# A nanobody against an acidic face of an Imm33-like domain

A methionine sits on a strand of this bacterial Imm33-like domain-containing protein, in a patch of leucines and tyrosines bordered by aspartates and glutamates. That surface is the site for our binder, a nanobody. All structures and binding outcomes described here come from computational prediction, not measurement.

Target sequence: MDRTQKVYVCIHVYEHKHPVKLVVHEDGDWMFLCGELHDDNPDNYKAIGVGHLLDWDPSLSEVLDLENNYEAERTGINSKWMRTNLLSSN

Starting nanobody: QVQLQESGGGLVQAGGSLRLSCAKSGRSFSRYSVGWFRQAPGKEREFVAAIARFRGYTNYADSVKGRFTILRDKGMNTAYLQMNSLEPEDTAVYYCAASRRFRRLREEYLFWGQGTQVTVSS

Folding the sequences together gives this model.
């Protein structure tokens, strides 16, 4: 993944208030989210280069191979990622 | 389990407006895309509008673009379809549905409501 690739983060990740706990790779778009509820207000999300995220939290390198139409979730920064196929009906 | 219930349908004159609501029981819409579909008598169920799981991206069928607006409440428990400048051709049963993905295809939607009738008289 090129360090200049544009990704989205929630405002809590952007402001360093919460760690990334949910990573979504959907239709070529990447989102790195804290997992808390956010409404549809666009101010709740920011676009950044993925290199900034990796500088903030190097552990995110573990999920940069996440396949398209998957998401990965962890309960905390020291927990393993659990991957889910977004195409599954379960 | 997600269970969906539409409301707000009814009879309206051409040029009028209606606002449909889709309420869910159980978990919030915060992890789901919401779609609205409609089915007129003798026709297949067709896509109307969708709102993405995150960031509020929307997609509309060409036939409703500029007239209909999909949105969700701040608590992410209710989705709405605001329908303006209604035409007799908008007459249909309207269904809300939920998916893990932001899509137009009916087959991508996991959970469906029962439907609400909208009738637009000339």
């Amino acid at each position: 993944m090129d360090r200049t690739q544009k990704v989205y983060v929630c405002i809590h990740v952007y402001e360093h208030k919460h760690p990334v706990k949910l990573v979504v790779h959907e239709d070529g778009d990447w989102m790195f989210l804290c997992g808390e509820l956010h409404d549809d207000n666009p101010d709740n999300y920011k676009a950044i280069g993925v290199g900034h995220l990796l500088d903030w939290d190097p552990s995110l390198s573990e999920v940069l191979d996440l396949e398209n139409n998957y998401e990965a979730e962890r309960t905390g920064i020291n927990s393993k990622w659990m991957r889910t196929n977004l195409l599954s009906s379960n | 389990q997600v269970q969906l219930q539409e409301s707000g349908g009814g009879l309206v004159q051409a040029g009028g407006s209606l606002r449909l609501s889709c309420a869910k029981s159980g978990r919030s819409f915060s992890r789901y895309s919401v779609g609205w579909f409609r089915q007129a008598p003798g026709k297949e169920r067709e896509f109307v509008a969708a709102i993405a799981r995150f960031r509020g991206y929307t997609n509309y069928a060409d036939s409703v673009k500029g007239r209909f607006t999909i949105l969700r409440d701040k608590g992410m428990n209710t989705a709405y379809l605001q329908m303006n400048s209604l035409e007799p051709e908008d007459t249909a049963v309207y269904y809300c549905a939920a998916s893990r993905r932001f899509r137009r295809l009916r087959e991508e939607y996991l959970f469906w409501g029962q439907g609400t009738q909208v009738t637009v008289s000339s």

Residues are numbered sequentially along each chain, without an antibody numbering scheme. Each mutant is built on and compared with the incumbent, the best design so far.

## The methionine patch and its acidic rim

In the starting model, the binder's Phe54 and Arg55, in CDR2, lie against target Met31. Binder arginines from all three CDR loops form salt bridges with the surrounding acids.

Phe54Trp, Tyr57Asp and Arg100Trp, compared with the incumbent, produce much looser predicted binding. Phe54 had rested on the target's Met31, Leu33 and Tyr45, while Tyr57 and CDR3's Arg100 only brushed the surface. The mutant cannot be placed reliably. Tryptophan may be too bulky, or aspartate unwelcome near so many acids, but these causes cannot be separated.

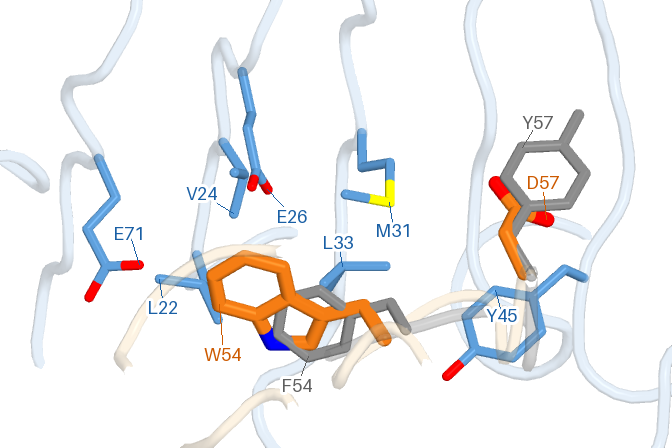
Phe54Trp and Tyr57Asp laid onto the earlier pose near target Met31, Leu33 and Tyr45, with old side chains gray, new ones orange and target residues blue. Dashes in these pictures mark polar contacts in a single prediction; some don't hold up in repeat predictions, and the text doesn't count them.

Arg31Phe, Arg53Asn and Arg55Glu leave the binder's modelled hold on the target far looser. These arginines had paired with target acids: Arg31 in CDR1 with Glu71 and Glu73, Arg53 with Glu26 and Glu71, and Arg55 with Asp29. None of the replacements is positive, which plausibly explains why no dependable pose emerges.

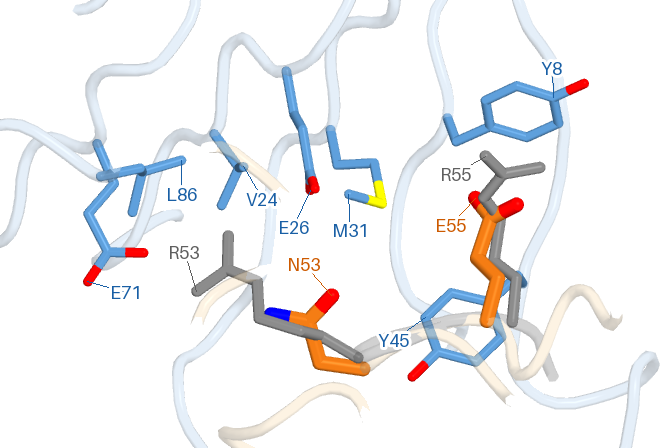
Arg55Glu and Arg53Asn laid onto the earlier pose, with target Tyr8, Glu26, Tyr45 and Glu71.

If the binder undergoes Arg31Leu, Tyr57Asp and Leu110Asp, its complex is predicted to form far less readily. Leu31 cannot make arginine's salt bridges and only grazes target Leu22. Asp57 finds no lasting partner, and Asp110 in CDR3 still lies against target Ser89. Binder Arg27 picks up Glu73, but Arg53 loses Glu26. The shift toward negative charge probably suits this surface poorly.

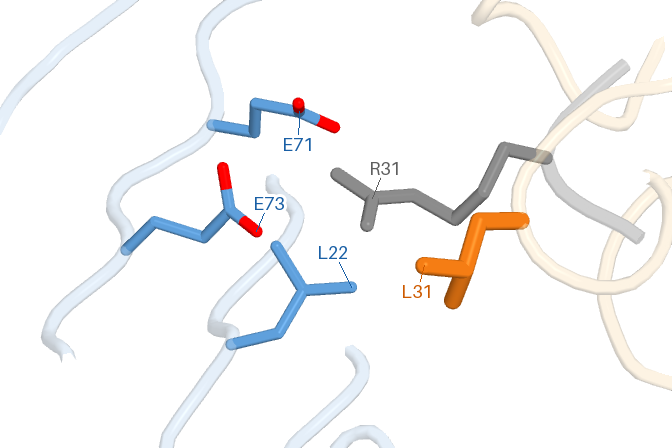
Arg31Leu beside target Leu22, Glu71 and Glu73.

Where Phe54Ile, Arg101His and Glu108Met are made, predicted affinity slips sharply. In CDR3, Arg101 had bridged to target Asp27, hydrogen-bonded to Asn69 and leaned on Leu86 and Leu87, whereas Glu108 was peripheral. The model gives no trustworthy pose. Histidine is shorter than arginine and mostly neutral, and isoleucine lacks phenylalanine's flat ring, so either could matter.

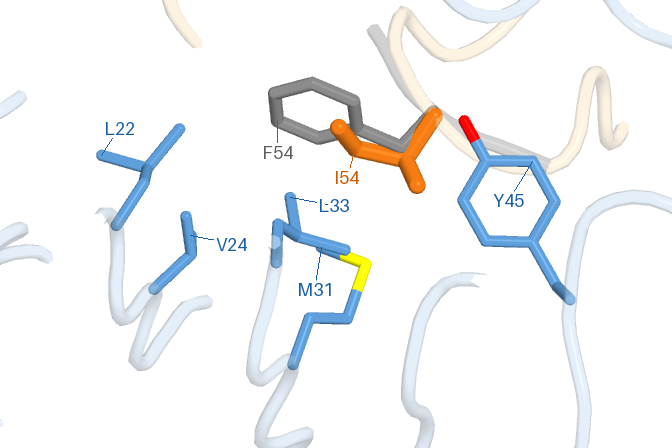
Phe54Ile laid onto the earlier pose among target Met31, Leu33 and Tyr45.

Ser28Val, Phe54Glu and Arg55Tyr produce much weaker computed binding than the incumbent's. Ser28 had only skimmed target Leu37, so suspicion falls on CDR2, although the mutant's position is unresolved. Glutamate would put a charge on a hydrophobic patch, and tyrosine cannot form a salt bridge with target Asp29.

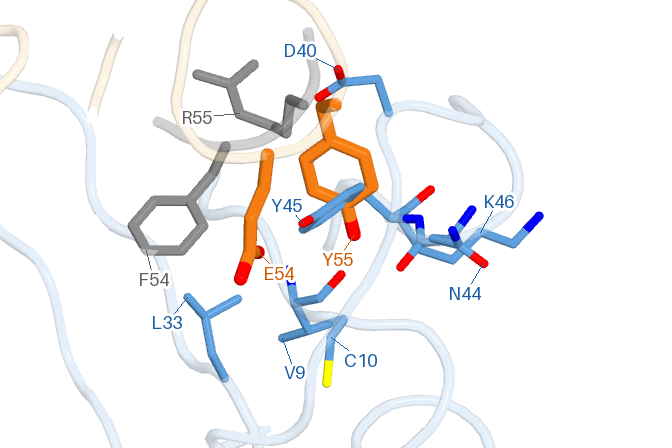
Arg55Tyr and Phe54Glu laid onto the earlier pose near target Leu33, Asp40 and Tyr45.

Arg31Met, Arg53Tyr and Tyr57Phe leave the predicted grip far looser, with no credible docking. Tyr57 had little contact to lose, but both arginines had paired with target Glu71. Methionine and tyrosine supply bulk without charge, which is probably not enough there.

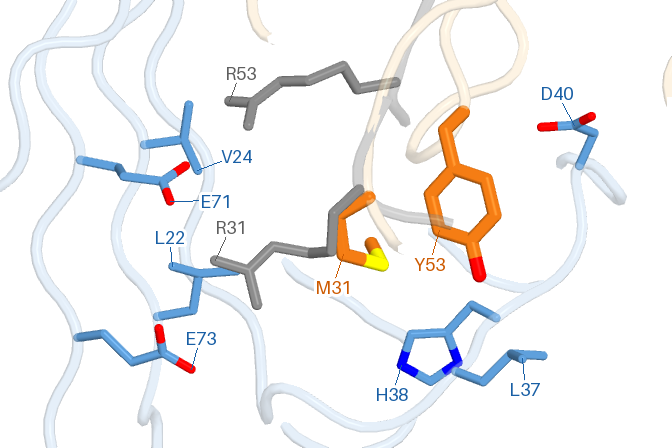
Arg53Tyr and Arg31Met laid onto the earlier pose near target Leu22, Glu71 and Glu73.

If the binder undergoes Arg55Glu alone, the complex is expected to form far less readily. Arg55 had lain along the target's Tyr8, Met31 and Tyr45 while its charged tip reached Asp29. This single substitution is enough to leave the pose undefined, probably because glutamate both shortens the side chain and turns attraction into repulsion.

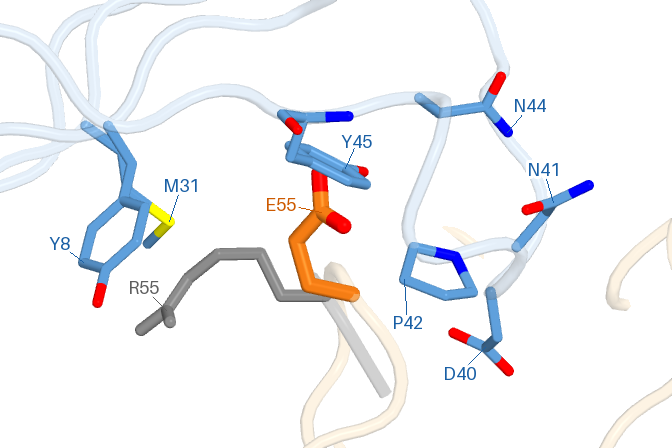
Arg55Glu laid onto the earlier pose near target Tyr8, Met31 and Tyr45.

Where Ile51His, Arg55Tyr and Arg100Ile are made, modelled affinity drops steeply and the placement is again uncertain. Ile51 had been only marginally in contact with target Asp40, and Arg100 with Glu26, Thr84 and Leu86. Losing Arg55's packing and salt bridge is the likeliest cause, though not an isolated one.

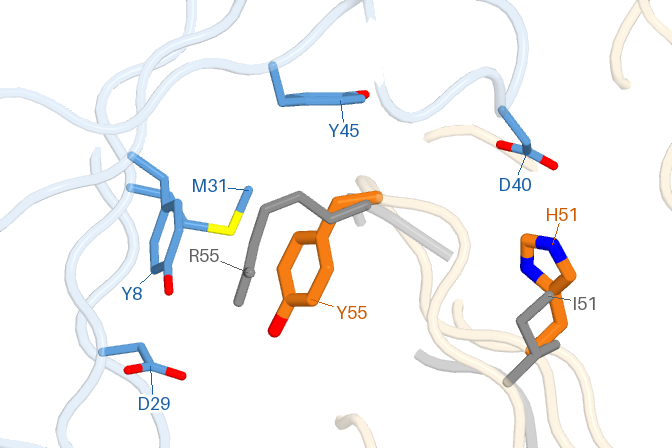
Arg55Tyr and Ile51His with target Tyr8, Asp29, Asp40 and Tyr45.

## CDR3 and the Asp27 loop

Arg55Tyr, Gly56Leu and Arg101Tyr produce far looser predicted binding, without a reliable pose. The substitutions remove the partners of target Asp29 and Asp27, and add bulk where Gly56 had just reached target Asp40. Any of these could be responsible. The starting design remains the incumbent.

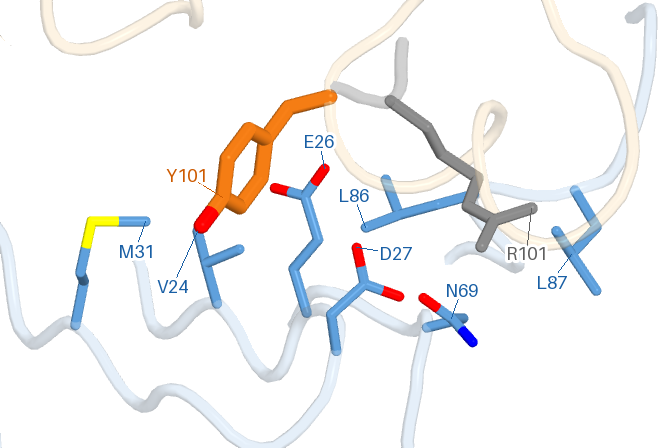
Arg101Tyr laid onto the earlier pose near target Asp27, Asn69, Leu86 and Leu87.

Arg103Thr leaves the binder's predicted hold tighter than the incumbent's. Arg103 in CDR3 had formed a salt bridge with target Asp27, whereas threonine makes no persistent contact. Binder Arg101 gains packing against target Glu26, and Ser30 loses its packing against Leu37. Since Arg101 was already paired with Asp27, a second arginine may have crowded it for little return. Thr103 is carried forward.

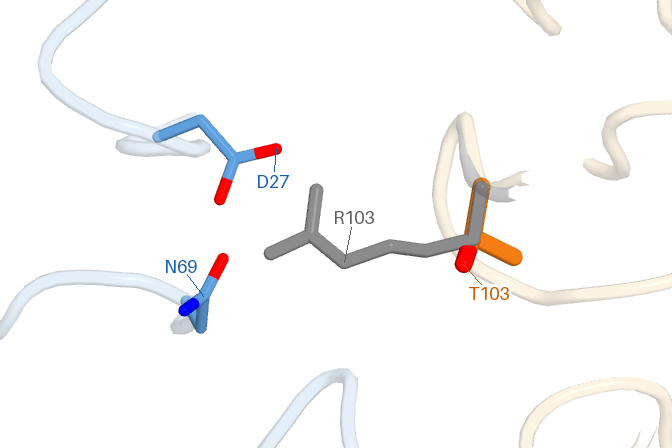
Arg103Thr with target Asp27 and Asn69.

If this new incumbent undergoes Phe54Leu, Arg55Val and Arg100His, its complex is predicted to form much less readily. Arg100 had been resting on target Leu86 and hydrogen-bonding to the backbone of Ser88. No convincing pose remains. Leucine and valine are hydrophobic, but they may lack the shape and reach of Phe54 and Arg55 around target Tyr45.

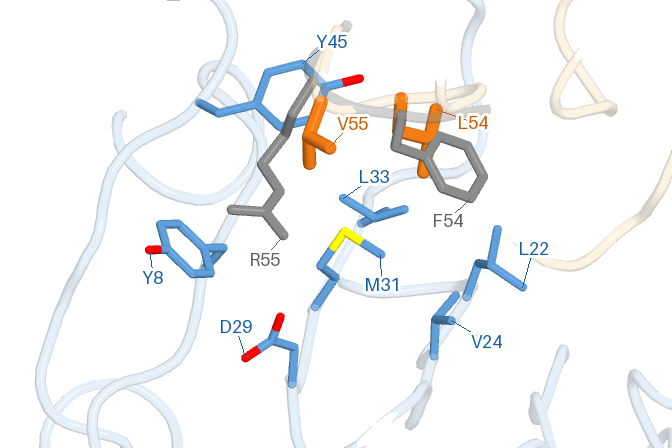
Phe54Leu and Arg55Val laid onto the earlier pose near target Tyr8, Asp29, Met31 and Tyr45.

## Around Leu37, Asp29 and Asp40

Where Ser28Tyr, Ser30His and Tyr57Lys are made, predicted affinity climbs. His30 in CDR1 settles against target Leu37, which serine only brushed. Lys57 exchanges a glancing contact with target Tyr8 for a salt bridge to Asp29, and position 28 stays uninvolved. Binder Lys74 and Arg101 lose packing against Asp39 and Glu26, respectively. Either new contact could explain the gain, and all three substitutions enter the incumbent.

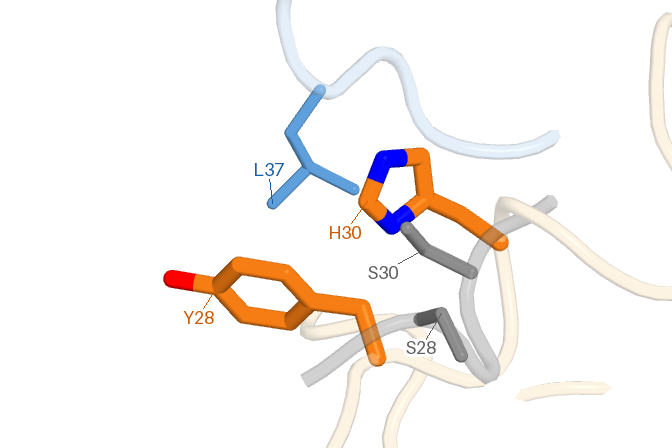
Ser30His and Ser28Tyr with target Leu37.

Ile51Thr, Lys57Gly and Leu110Phe produce looser modelled binding than this incumbent. Thr51 stays at the fringe, and Phe110 spreads over target Ser88 as well as Ser89. Gly57 gives up the salt bridge to Asp29. The CDR2 backbone forms new hydrogen bonds with target Asp40, but framework Arg72 loses its bridge to that residue. The lost charge pairs may outweigh the added contacts.

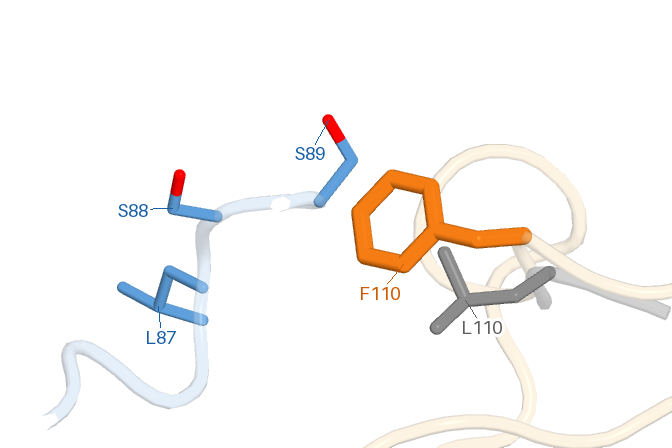
Leu110Phe beside target Leu87, Ser88 and Ser89.

Arg31Gln, Ser33Asp and Leu105Asp leave the computed hold far looser and the pose in doubt. Of these binder residues, only Arg31 had a steady contact, a salt bridge to target Glu73. Removing it while adding acids probably weakens the attraction, though the aspartates could also disturb the binder's loops.

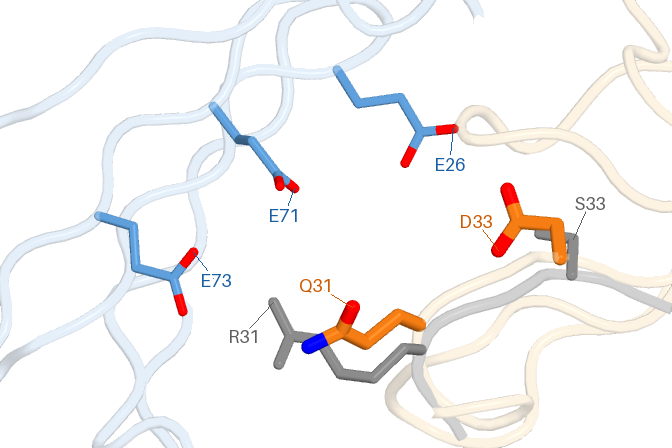
Arg31Gln and Ser33Asp with target Glu26, Glu71 and Glu73.

If the binder undergoes His30Arg, Phe102Tyr and Thr103Ser, the complex is expected to form far less readily. Arg30 only skims target Leu37, Tyr102 keeps the backbone hydrogen bond to target Glu26, and Ser103, like threonine, has no steady partner. These modest changes do not explain so large a loss.

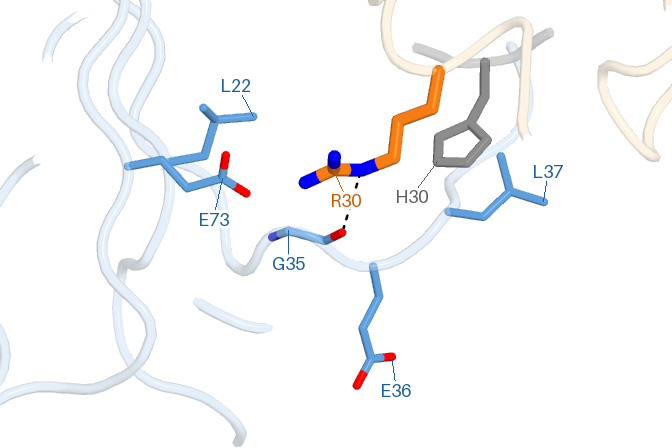
His30Arg near target Leu22, Glu36, Leu37 and Glu73.

Where Tyr28Asp, His30Gly and Lys57Arg are made, predicted affinity is roughly preserved. Asp28 stays out of contact, Gly30 gives up most of the packing against target Leu37, and Arg57 keeps the bridge to Asp29. Binder Phe54 gains target Val24, while Arg53 loses Glu26 and Gly56 loses its hydrogen bond to Asp40. This suggests that the positive charge at 57 matters more than the ring at 30. The incumbent is unchanged.

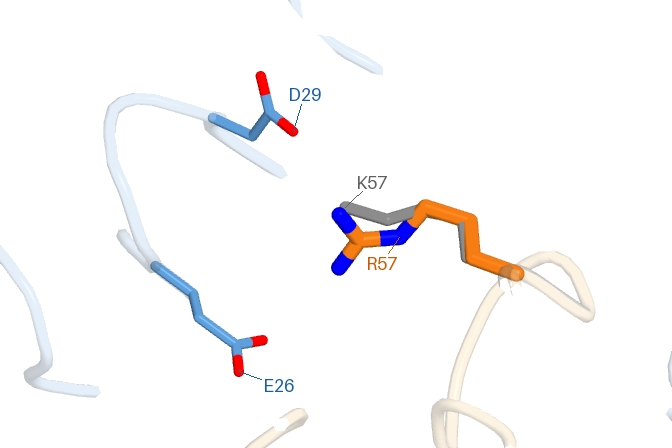
Lys57Arg with target Glu26 and Asp29.

Gly56Thr on its own produces much looser predicted binding. Glycine had hydrogen-bonded to target Asp40 through its backbone. Threonine also bonds to Asp40, but the binder's Arg72 loses its salt bridge there and Arg53 loses Glu26. A branched side chain may distort this part of CDR2, at a cost that small packing gains in CDR3 do not repay.

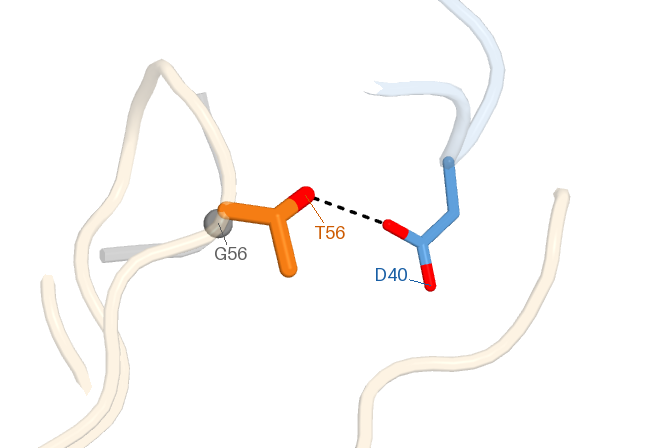
Gly56Thr beside target Asp40.

Ile51Val, Phe54Met and Gly56Ala leave the modelled hold far looser, with no settled pose. Ile51 had scarcely reached the target, but Phe54 had covered the Met31 patch and Gly56 had bonded to Asp40. Flexible methionine may replace the ring poorly, and even a methyl group at 56 may be too much.

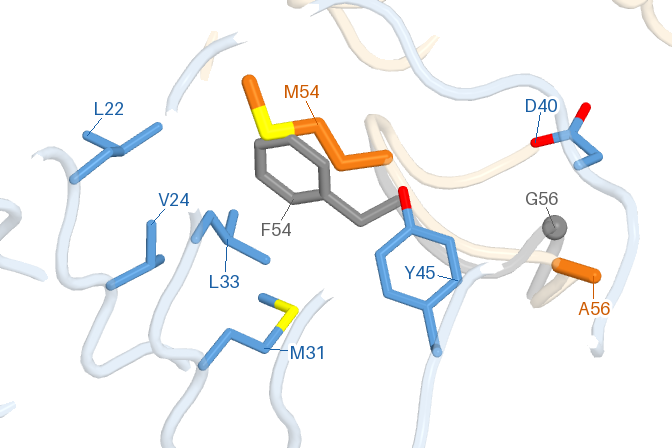
Phe54Met and Gly56Ala laid onto the earlier pose near target Met31, Leu33, Asp40 and Tyr45.

## Behind the contact surface

If the binder undergoes Ala52Ser in CDR2 with Ser99Ala and Arg106Ile in CDR3, its complex is predicted to form more readily. None of these positions makes steady target contact before or after. However, binder Arg100 gains a salt bridge to target Glu71 and packing against Leu86, and Arg101 regains Glu26. The substitutions may act indirectly by adjusting the loops, and they are kept as a set.

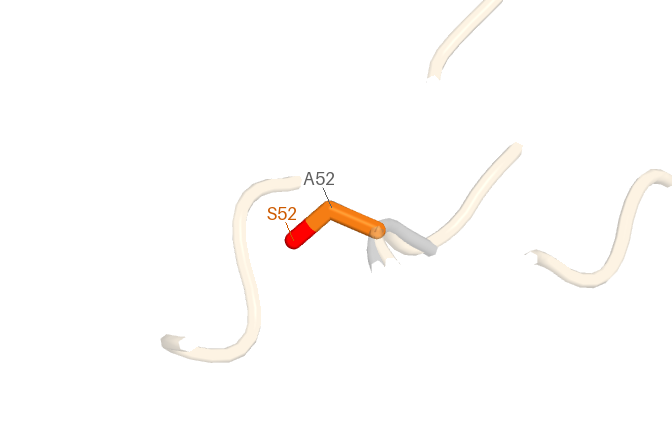
Ala52Ser, with no target residue close enough to be drawn.

## What the site asks of a binder

This last mutant is the best design overall, with a confidently modelled interface and far stronger predicted binding than the start. It carries Ser28Tyr, Ser30His, Ala52Ser, Tyr57Lys, Ser99Ala, Arg103Thr and Arg106Ile.

Final nanobody: QVQLQESGGGLVQAGGSLRLSCAKSGRYFHRYSVGWFRQAPGKEREFVAAISRFRGKTNYADSVKGRFTILRDKGMNTAYLQMNSLEPEDTAVYYCAAARRFTRLIEEYLFWGQGTQVTVSS

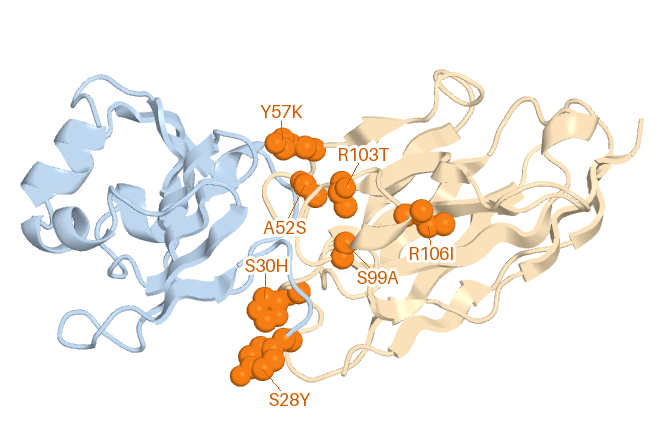
The whole final complex, with the target pale blue, the binder pale orange and side chains that differ from the start as orange spheres.

The predictions favor a hydrophobic center surrounded by well-placed positive charges. In the center, binder Phe54 covers target Met31, Leu33 and Tyr45, and Arg55 lies along Tyr8 and Tyr45. Every mutant that replaces Phe54 fares badly, although each carries other substitutions too.

Around the rim, the models favor binder arginines at 31, 53 and 100 for the target's Glu26, Glu71 and Glu73 cluster, at 101 for Asp27 and at 72 for Asp40. Lysine or arginine at 57 serves Asp29. Glycine is preferred at 56, and uncharged threonine beats arginine at 103, so not every salt bridge earns its place.

The predictions argue against glutamate at 55, a branched side chain at 56, and trading the main bridging arginines for neutral bulk. They also discourage adding acids near the contact surface, though one appears tolerated at the uninvolved position 28.